Designing an antibody Fv against a bacterial PemK/MazF family toxin

Target, a type II toxin-antitoxin system toxin: MIRGDIYRIAKPPGDDPKKFRYFVVVSRDALIRSKFSTVICAPIYTMHDGLSTQVAVDVEEGLKHHSSIHCDALMSIPKHNLTHYVGHLPPEKMQSLNRALANALDIYADELKGS

Starting Fv, numbered sequentially along each chain: VH: EVQLQESGPSLVKPSQTLSLTCSVTGDSVSSNGWSWIRKFPGNKLEYMGYIDNKGTTGYHPSLKSRISITRDTSKNQYYLQLNSVTTEDTATYYCASYDFDVWGAGTTVTVSS VL: DIVLTQSPATLSVTPGDSVSLSCRASQSVQVYLHWYQQKSHESPRLLIKYLIHSLSGIPSRFSGSGSGTDFTLSINSVETEDFGMYFCQQVYSLPYTFGGGTKLEIK

Predicted structure:
Amino acid sequence: MIRGDIYRIAKPPGDDPKKFRYFVVVSRDALIRSKFSTVICAPIYTMHDGLSTQVAVDVEEGLKHHSSIHCDALMSIPKHNLTHYVGHLPPEKMQSLNRALANALDIYADELKGS
Amino acid sequence: EVQLQESGPSLVKPSQTLSLTCSVTGDSVSSNGWSWIRKFPGNKLEYMGYIDNKGTTGYHPSLKSRISITRDTSKNQYYLQLNSVTTEDTATYYCASYDFDVWGAGTTVTVSS
Amino acid sequence: DIVLTQSPATLSVTPGDSVSLSCRASQSVQVYLHWYQQKSHESPRLLIKYLIHSLSGIPSRFSGSGSGTDFTLSINSVETEDFGMYFCQQVYSLPYTFGGGTKLEIK
Repeated sequence: MIRGDIYRIAKPPGDDPKKFRYFVVVSRDALIRSKFSTVICAPIYTMHDGLSTQVAVDVEEGLKHHSSIHCDALMSIPKHNLTHYVGHLPPEKMQSLNRALANALDIYADELKGS
Repeated sequence: EVQLQESGPSLVKPSQTLSLTCSVTGDSVSSNGWSWIRKFPGNKLEYMGYIDNKGTTGYHPSLKSRISITRDTSKNQYYLQLNSVTTEDTATYYCASYDFDVWGAGTTVTVSS
Repeated sequence: DIVLTQSPATLSVTPGDSVSLSCRASQSVQVYLHWYQQKSHESPRLLIKYLIHSLSGIPSRFSGSGSGTDFTLSINSVETEDFGMYFCQQVYSLPYTFGGGTKLEIK
């Protein structure tokens, strides 16, 4: 598991078992490698609203529709649930993801530098 | 299942144009991106360039003045054209998918008088 | 261009040995490194994508590790079918580049 990996998780019982939820791992590498039980993920949906907090993606395995990463909907997911690897974001999409995450959390480069 | 097969001449004279075809089966040539890679004598691999699903191309800077990658959706093929070849272009040429999951068998091209 | 330097150039081993193949990049490629096997008269076979992710059908004895500039392909208990050439490839920035290869041969 590395930052930028995409996983799928089967939806809860009672739904169509062929329905999946997709997530990109966004936690820092040190947390991912640690014994901490969860990681922060952004969900991937087929809906795209044109927001600066959303990143357009094509998922190689099983998704034929245009999808987007929704950085306004970050969630903590147990590492043991992230077992079905489906792909990894290319460098350009990782850069877009980082900007979308900063926008979603209202973080700007000048604020990180201090004054 | 996607399969790729290179075809073209095995011998080309210096200063001529090398033309290779990659035949794609199991996928539409327009639904994916595709690449050309070559392997020189001595096991050196070189990424030559690509054509994406929109028809946009990108080329290795050292080849940009003499390379062209095109496609034909009706034949489900994509092509390599390399102008003004020299003996240094002698190599095995491979077609491959954009993600490098699928490779052709390769075709050896010798540039010689 | 990002230069990938593989070492050793040749590695002679007995089946059952565990081995490590090195790939060093001239600048950081982060996790954007692939590993290939190429046997005589065959096309390259992608083993591992993005540092650690084995393709379907790749034996579990193959694993990738490292990051940034220093990368390792490990083969735990080499089998006779594993002998051949191994290449690393960076897919961080264009033009994508390959290492010079390591030949794994029987002692």

All structures and binding effects described here are computed predictions, not measurements.

1. What is L to V at VL position 51 likely to do to binding? L51 has no steady target contact. Result: Likely nothing. Valine makes no lasting contact either, so the starting design remains the current lead.

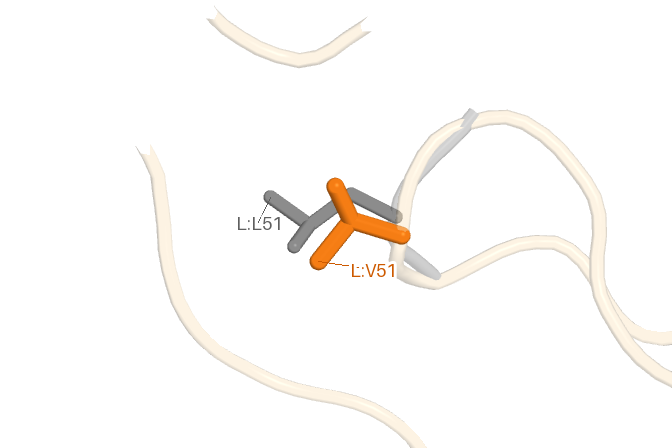
VL L51V, with no target residue near enough to draw; close-ups show old side chains gray, new ones orange and target residues blue. Only one of the repeated predictions is pictured each time, with dashes for its possible hydrogen bonds; the description keeps to bonds found in a majority of the models.

2. Is N to R at VH position 53 tolerated without loss of predicted affinity? N53 has no stable hold on the target. Result: Yes, and predicted affinity even improves, making this mutant the current lead. Arginine forms salt bridges with target D58 and E60 and packs against V59. Its length and positive charge probably suit this acidic loop.

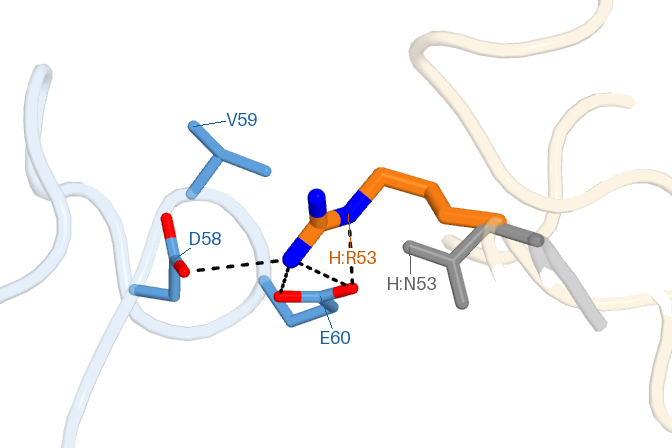
VH N53R with target D58, V59 and E60.

3. Is a mutant with R to K at VH position 53 and Y to W at VL position 50 expected to keep, gain or lose binding? R53 engages target D58, V59 and E60, while Y50 rests against target H88. Result: Likely to lose binding; neither swap stays. Tryptophan still meets H88, but lysine retains only the salt bridge to E60. Losing arginine's broad, forked tip may explain this, though neither swap is tested alone.

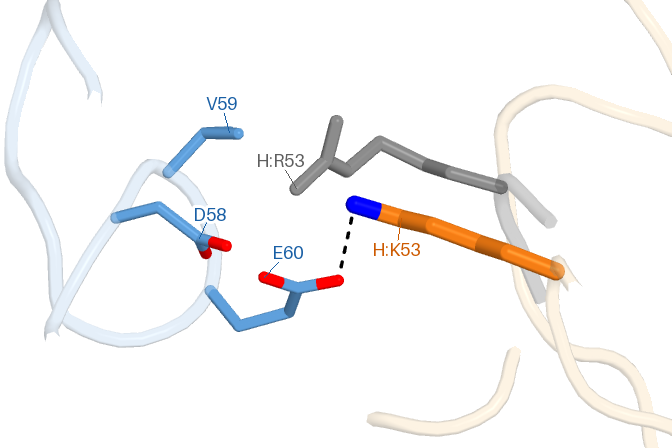
VH R53K with target D58, V59 and E60.

4. Y to V at VL position 50, which lies against target H88, would impair predicted recognition. True? Result: Not true; modelled recognition stays steady, and the current lead stands. Valine also packs against H88, suggesting that this contact needs no aromatic ring.

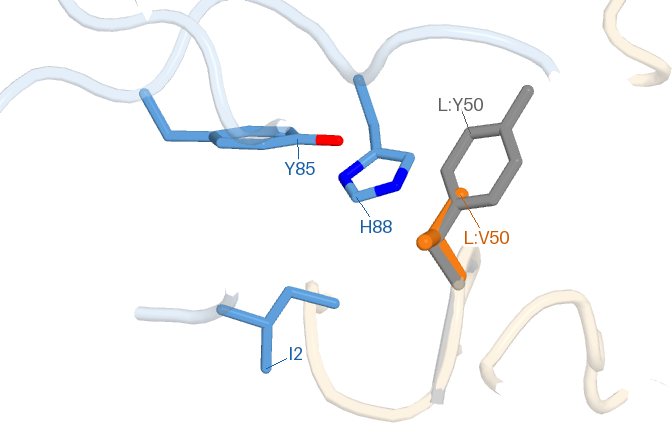
VL Y50V with target I2, Y85 and H88.

5. Do four VL swaps, Y to L at positions 32 and 50, L to F at 51 and I to L at 52, weaken predicted binding? Y32 packs against target H88, P90 and P91 and hydrogen-bonds to the L89 backbone. Y50 touches target H88, L51 now touches I2, and I52 meets M1 and I2. Result: Yes, greatly, and the mutant is dropped. It cannot be placed reliably on the target. Leucine lacks Y32's ring and hydroxyl, a plausible cause, but any of the swaps could contribute.

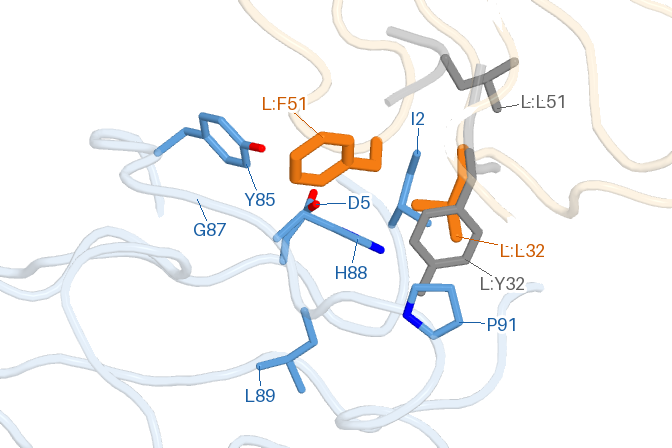
VL Y32L and L51F, overlaid on the earlier pose, with target I2, D5, Y85, G87, H88, L89 and P91.

6. What are D to E at VH position 52 and V to L at VL position 91 likely to do to binding? D52 has no steady contact, and V91 only grazes target P91. Result: Likely enhance it; both enter the current lead. The longer E52 reaches target E60, while L91 still just brushes P91. VH R53 gives up its salt bridge to E60, but hydrogen-bonds to it through its own backbone and packs against D58. A closer fit to this loop may be responsible, though neither swap can claim the credit alone.

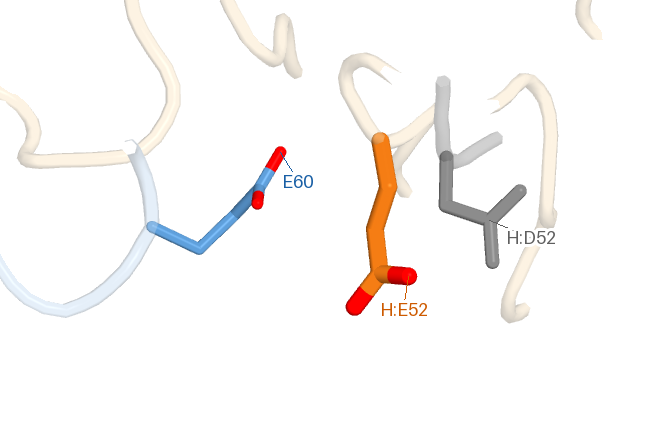
VH D52E with target E60.

7. Is S to N at VL position 93 tolerated without loss of predicted affinity? S93, in CDR-L3, does not steadily touch the target. Result: Yes, with predicted affinity about unchanged. Asparagine finds no partner either, and the current lead keeps serine.

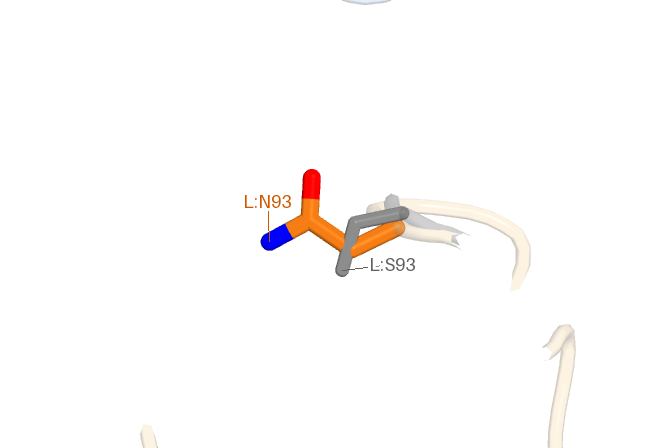
VL S93N, with no target residue close enough to show.

8. Should E to K at VH position 52 with R to H at VH position 53 keep, gain or lose predicted binding? E52 packs against target E60; R53 holds D58, V59 and E60. Result: Likely to keep it, leaving the current lead in place. K52 still packs against E60, and H53 nestles against D58, V59 and E60, hydrogen-bonding to the acidic residues. VH K54 gains a salt bridge to target D58, and VL K49 meets target Y85. These contacts may compensate for the missing arginine.

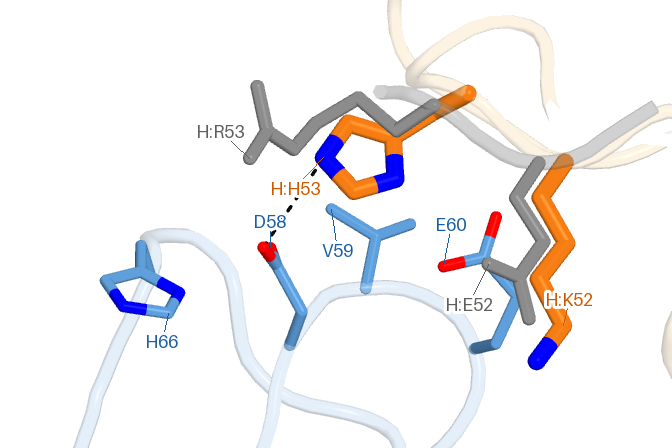
VH R53H and E52K with target D58, V59, E60 and H66.

9. R to Q at VH position 53 would impair predicted recognition. True? R53 pairs with target D58, packs against D58 and V59, and makes a backbone hydrogen bond to E60. Result: True, modelled recognition suffers, so arginine stays. Glutamine preserves the V59 packing and backbone bond but loses D58. This single swap suggests that engaging D58 matters.

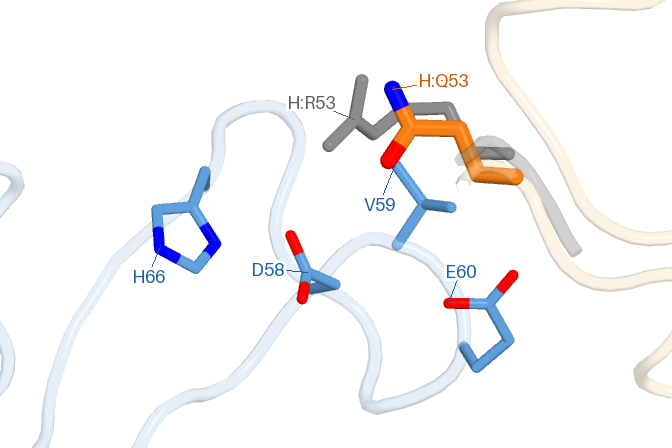
VH R53Q with target D58, V59, E60 and H66.

10. Does L to G at VL position 51 weaken predicted binding? L51, in CDR-L2, leans on target I2. Result: No, binding looks unaffected in the model, and the current lead is retained. Glycine loses the I2 contact, which therefore seems to contribute little.

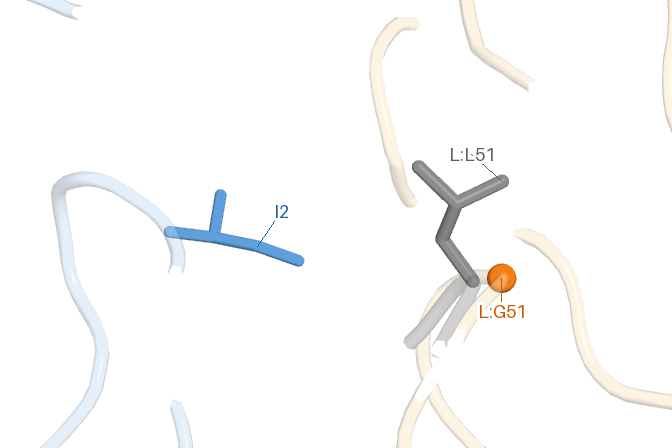
VL L51G with target I2.

11. What are Y to W at VL position 32 and H to Q at VL position 53 likely to do to binding? Y32 lies along target H88 to P91. H53 hydrogen-bonds to target D5 and packs against D5 and Y85. Result: Likely diminish it sharply; both swaps are discarded. No dependable binding arrangement emerges. Tryptophan is bulkier and lacks the hydroxyl, while glutamine lacks histidine's ring, so either could spoil a close polar fit.

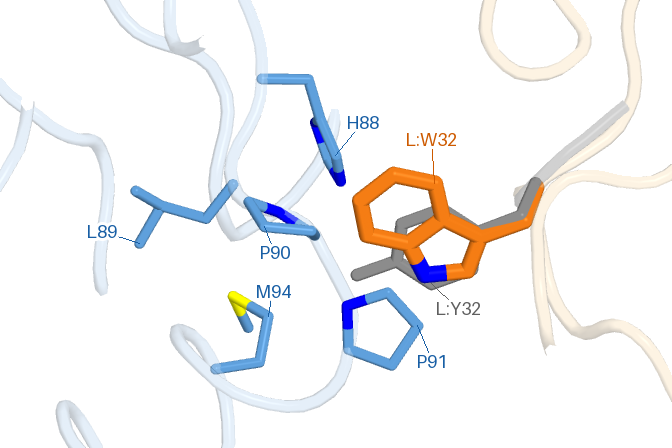
VL Y32W, overlaid on the earlier pose, with target H88, L89, P90, P91 and M94.

12. Can predicted affinity survive R to H at VH position 53, Y to N at VH 98, Y to V at VL 32 and Y to N at VL 92? R53 grips target D58 to E60, Y98 packs against E60, Y32 covers H88 to P91, and Y92 rests on P91. Result: No, predicted affinity falls steeply, and the current lead stands. The mutant's placement is uncertain. Since H53 is tolerated in mutant 8, suspicion falls on the lost tyrosines, whose rings make good packing surfaces, especially for proline.

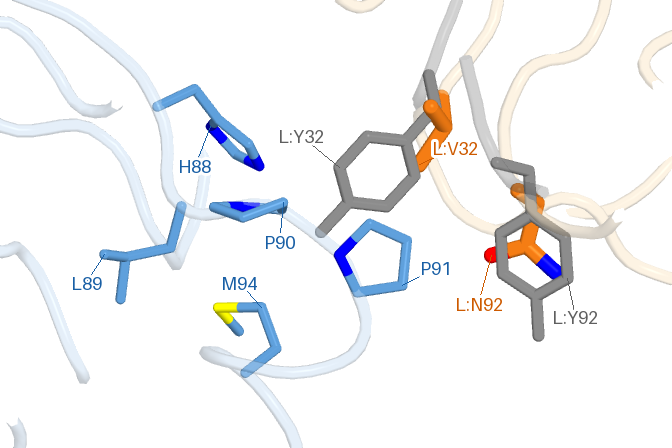
VL Y32V and Y92N with target H88, L89, P90, P91 and M94.

13. Would you expect L to F at VL position 51 with H to Y at VL position 53 to keep, gain or lose binding? L51 touches target I2, while H53 engages D5 and Y85. Result: Likely to lose a great deal, so neither is kept. The model finds no convincing pose. The larger rings may crowd this patch, or tyrosine may fail to reproduce the hydrogen bond to D5.

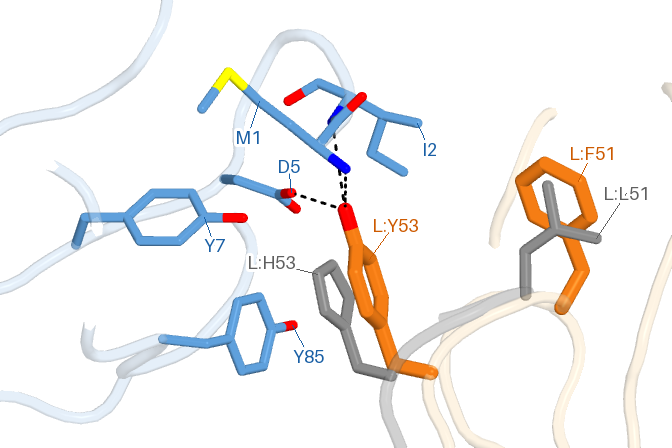
VL H53Y and L51F with target M1, I2, D5, Y7 and Y85.

14. E to D at VH position 52 with I to R at VL position 52 would impair predicted recognition. True? E52 packs against target E60, and I52 against target I2. Result: True, and severely in the model; the mutant is set aside. It has no trustworthy pose. Earlier designs dock with VH D52, so the likelier culprit is arginine, which puts a long, charged side chain at a hydrophobic contact.

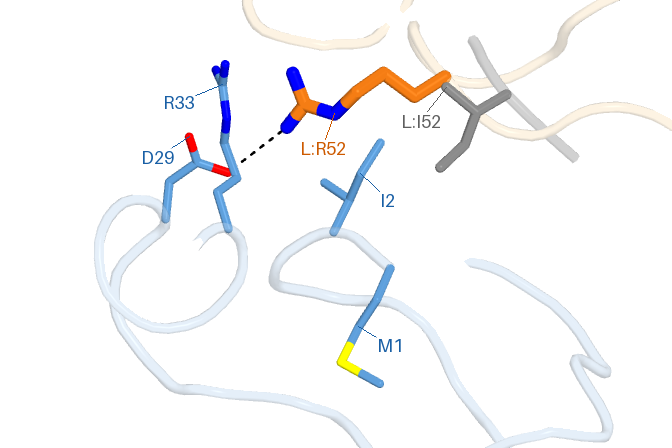
VL I52R with target M1, I2, D29 and R33.

15. Does D to N at VH position 99, together with the VL swaps V to I at 29, Q to E at 30 and S to I at 54, weaken predicted binding? None of the old residues steadily contacts the target. Result: No, it strengthens predicted binding, and all four join the current lead. N99, in CDR-H3, hydrogen-bonds to the backbone of target E60, while the new VL residues make no lasting contact. Exchanging a negative charge for a hydrogen-bond donor beside an acidic loop plausibly helps, although that swap is not isolated.

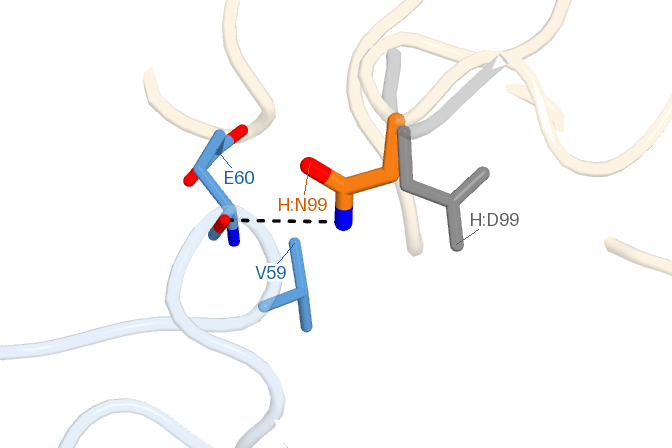
VH D99N with target V59 and E60.

16. What are R to N at VH position 53, N to D at VH 99, E to Q at VL 30 and L to I at VL 51 likely to do to binding? R53 holds target D58 to E60, N99 bonds to the E60 backbone, E30 has no steady partner, and L51 touches target I2. Result: Likely diminish it; none is carried forward. N53 still touches D58, V59 and E60, but its salt bridge to D58 becomes a neutral hydrogen bond. D99 and I51 lose their contacts, and Q30 gains none. A poorer hold on the acidic loop is the probable explanation, with the blame undivided among the swaps.

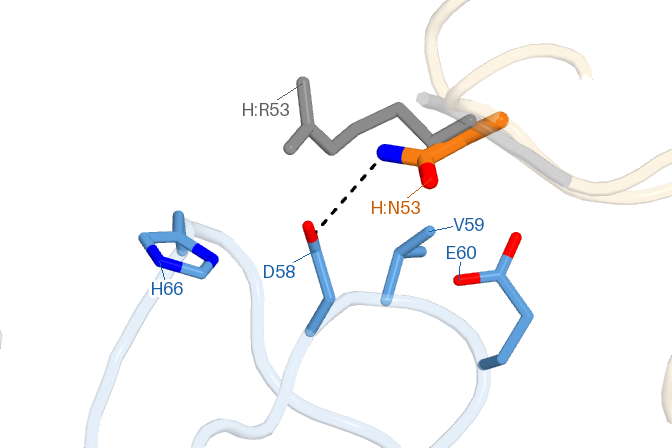
VH R53N with target D58, V59, E60 and H66.

The best design overall is mutant 15, with a confidently modelled interface and far better predicted binding than the start. It carries VH D52E, N53R and D99N, and VL V29I, Q30E, V91L and S54I.

Final sequences: VH: EVQLQESGPSLVKPSQTLSLTCSVTGDSVSSNGWSWIRKFPGNKLEYMGYIERKGTTGYHPSLKSRISITRDTSKNQYYLQLNSVTTEDTATYYCASYNFDVWGAGTTVTVSS VL: DIVLTQSPATLSVTPGDSVSLSCRASQSIEVYLHWYQQKSHESPRLLIKYLIHILSGIPSRFSGSGSGTDFTLSINSVETEDFGMYFCQQLYSLPYTFGGGTKLEIK

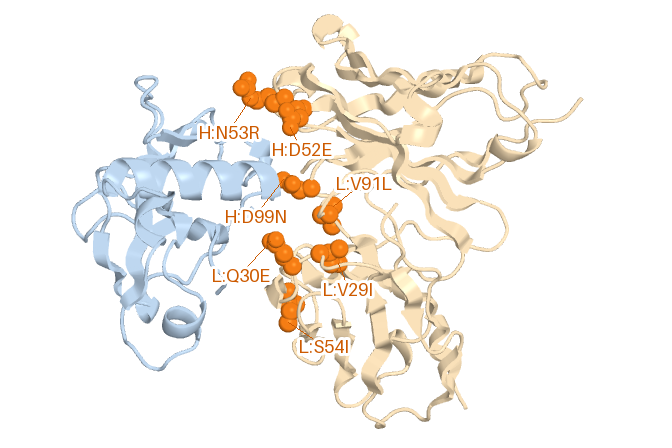
The final complex, with the target pale blue, the binder pale orange and side chains that differ from the start as orange spheres.

At the target's acidic D58 to E60 loop, the predictions favor arginine at VH 53, the only gain traced to a single swap. Histidine holds level there when paired with VH K52, whereas mutants with glutamine, asparagine or lysine at 53 fare worse. VH E52 and Y98 provide packing against target E60, and a neutral donor, VH N99, appears to suit its backbone.

Along target H88 to P91, the predictions favor keeping tyrosines at VL 32 and 92. Near the target's N terminus, they favor hydrophobic VL I52 against M1 and I2, and VL H53 as a hydrogen-bonding ring against D5 and Y85. Every mutant altering these positions does far worse, though each carries other swaps too. VL 50 and 51 accept smaller side chains, and VL 93 accepts asparagine. The changes to avoid, on these predictions, are letting go of target D58, stripping the tyrosines around target P91, adding bulk at VL 51 or 53, and placing a charge at VL 52.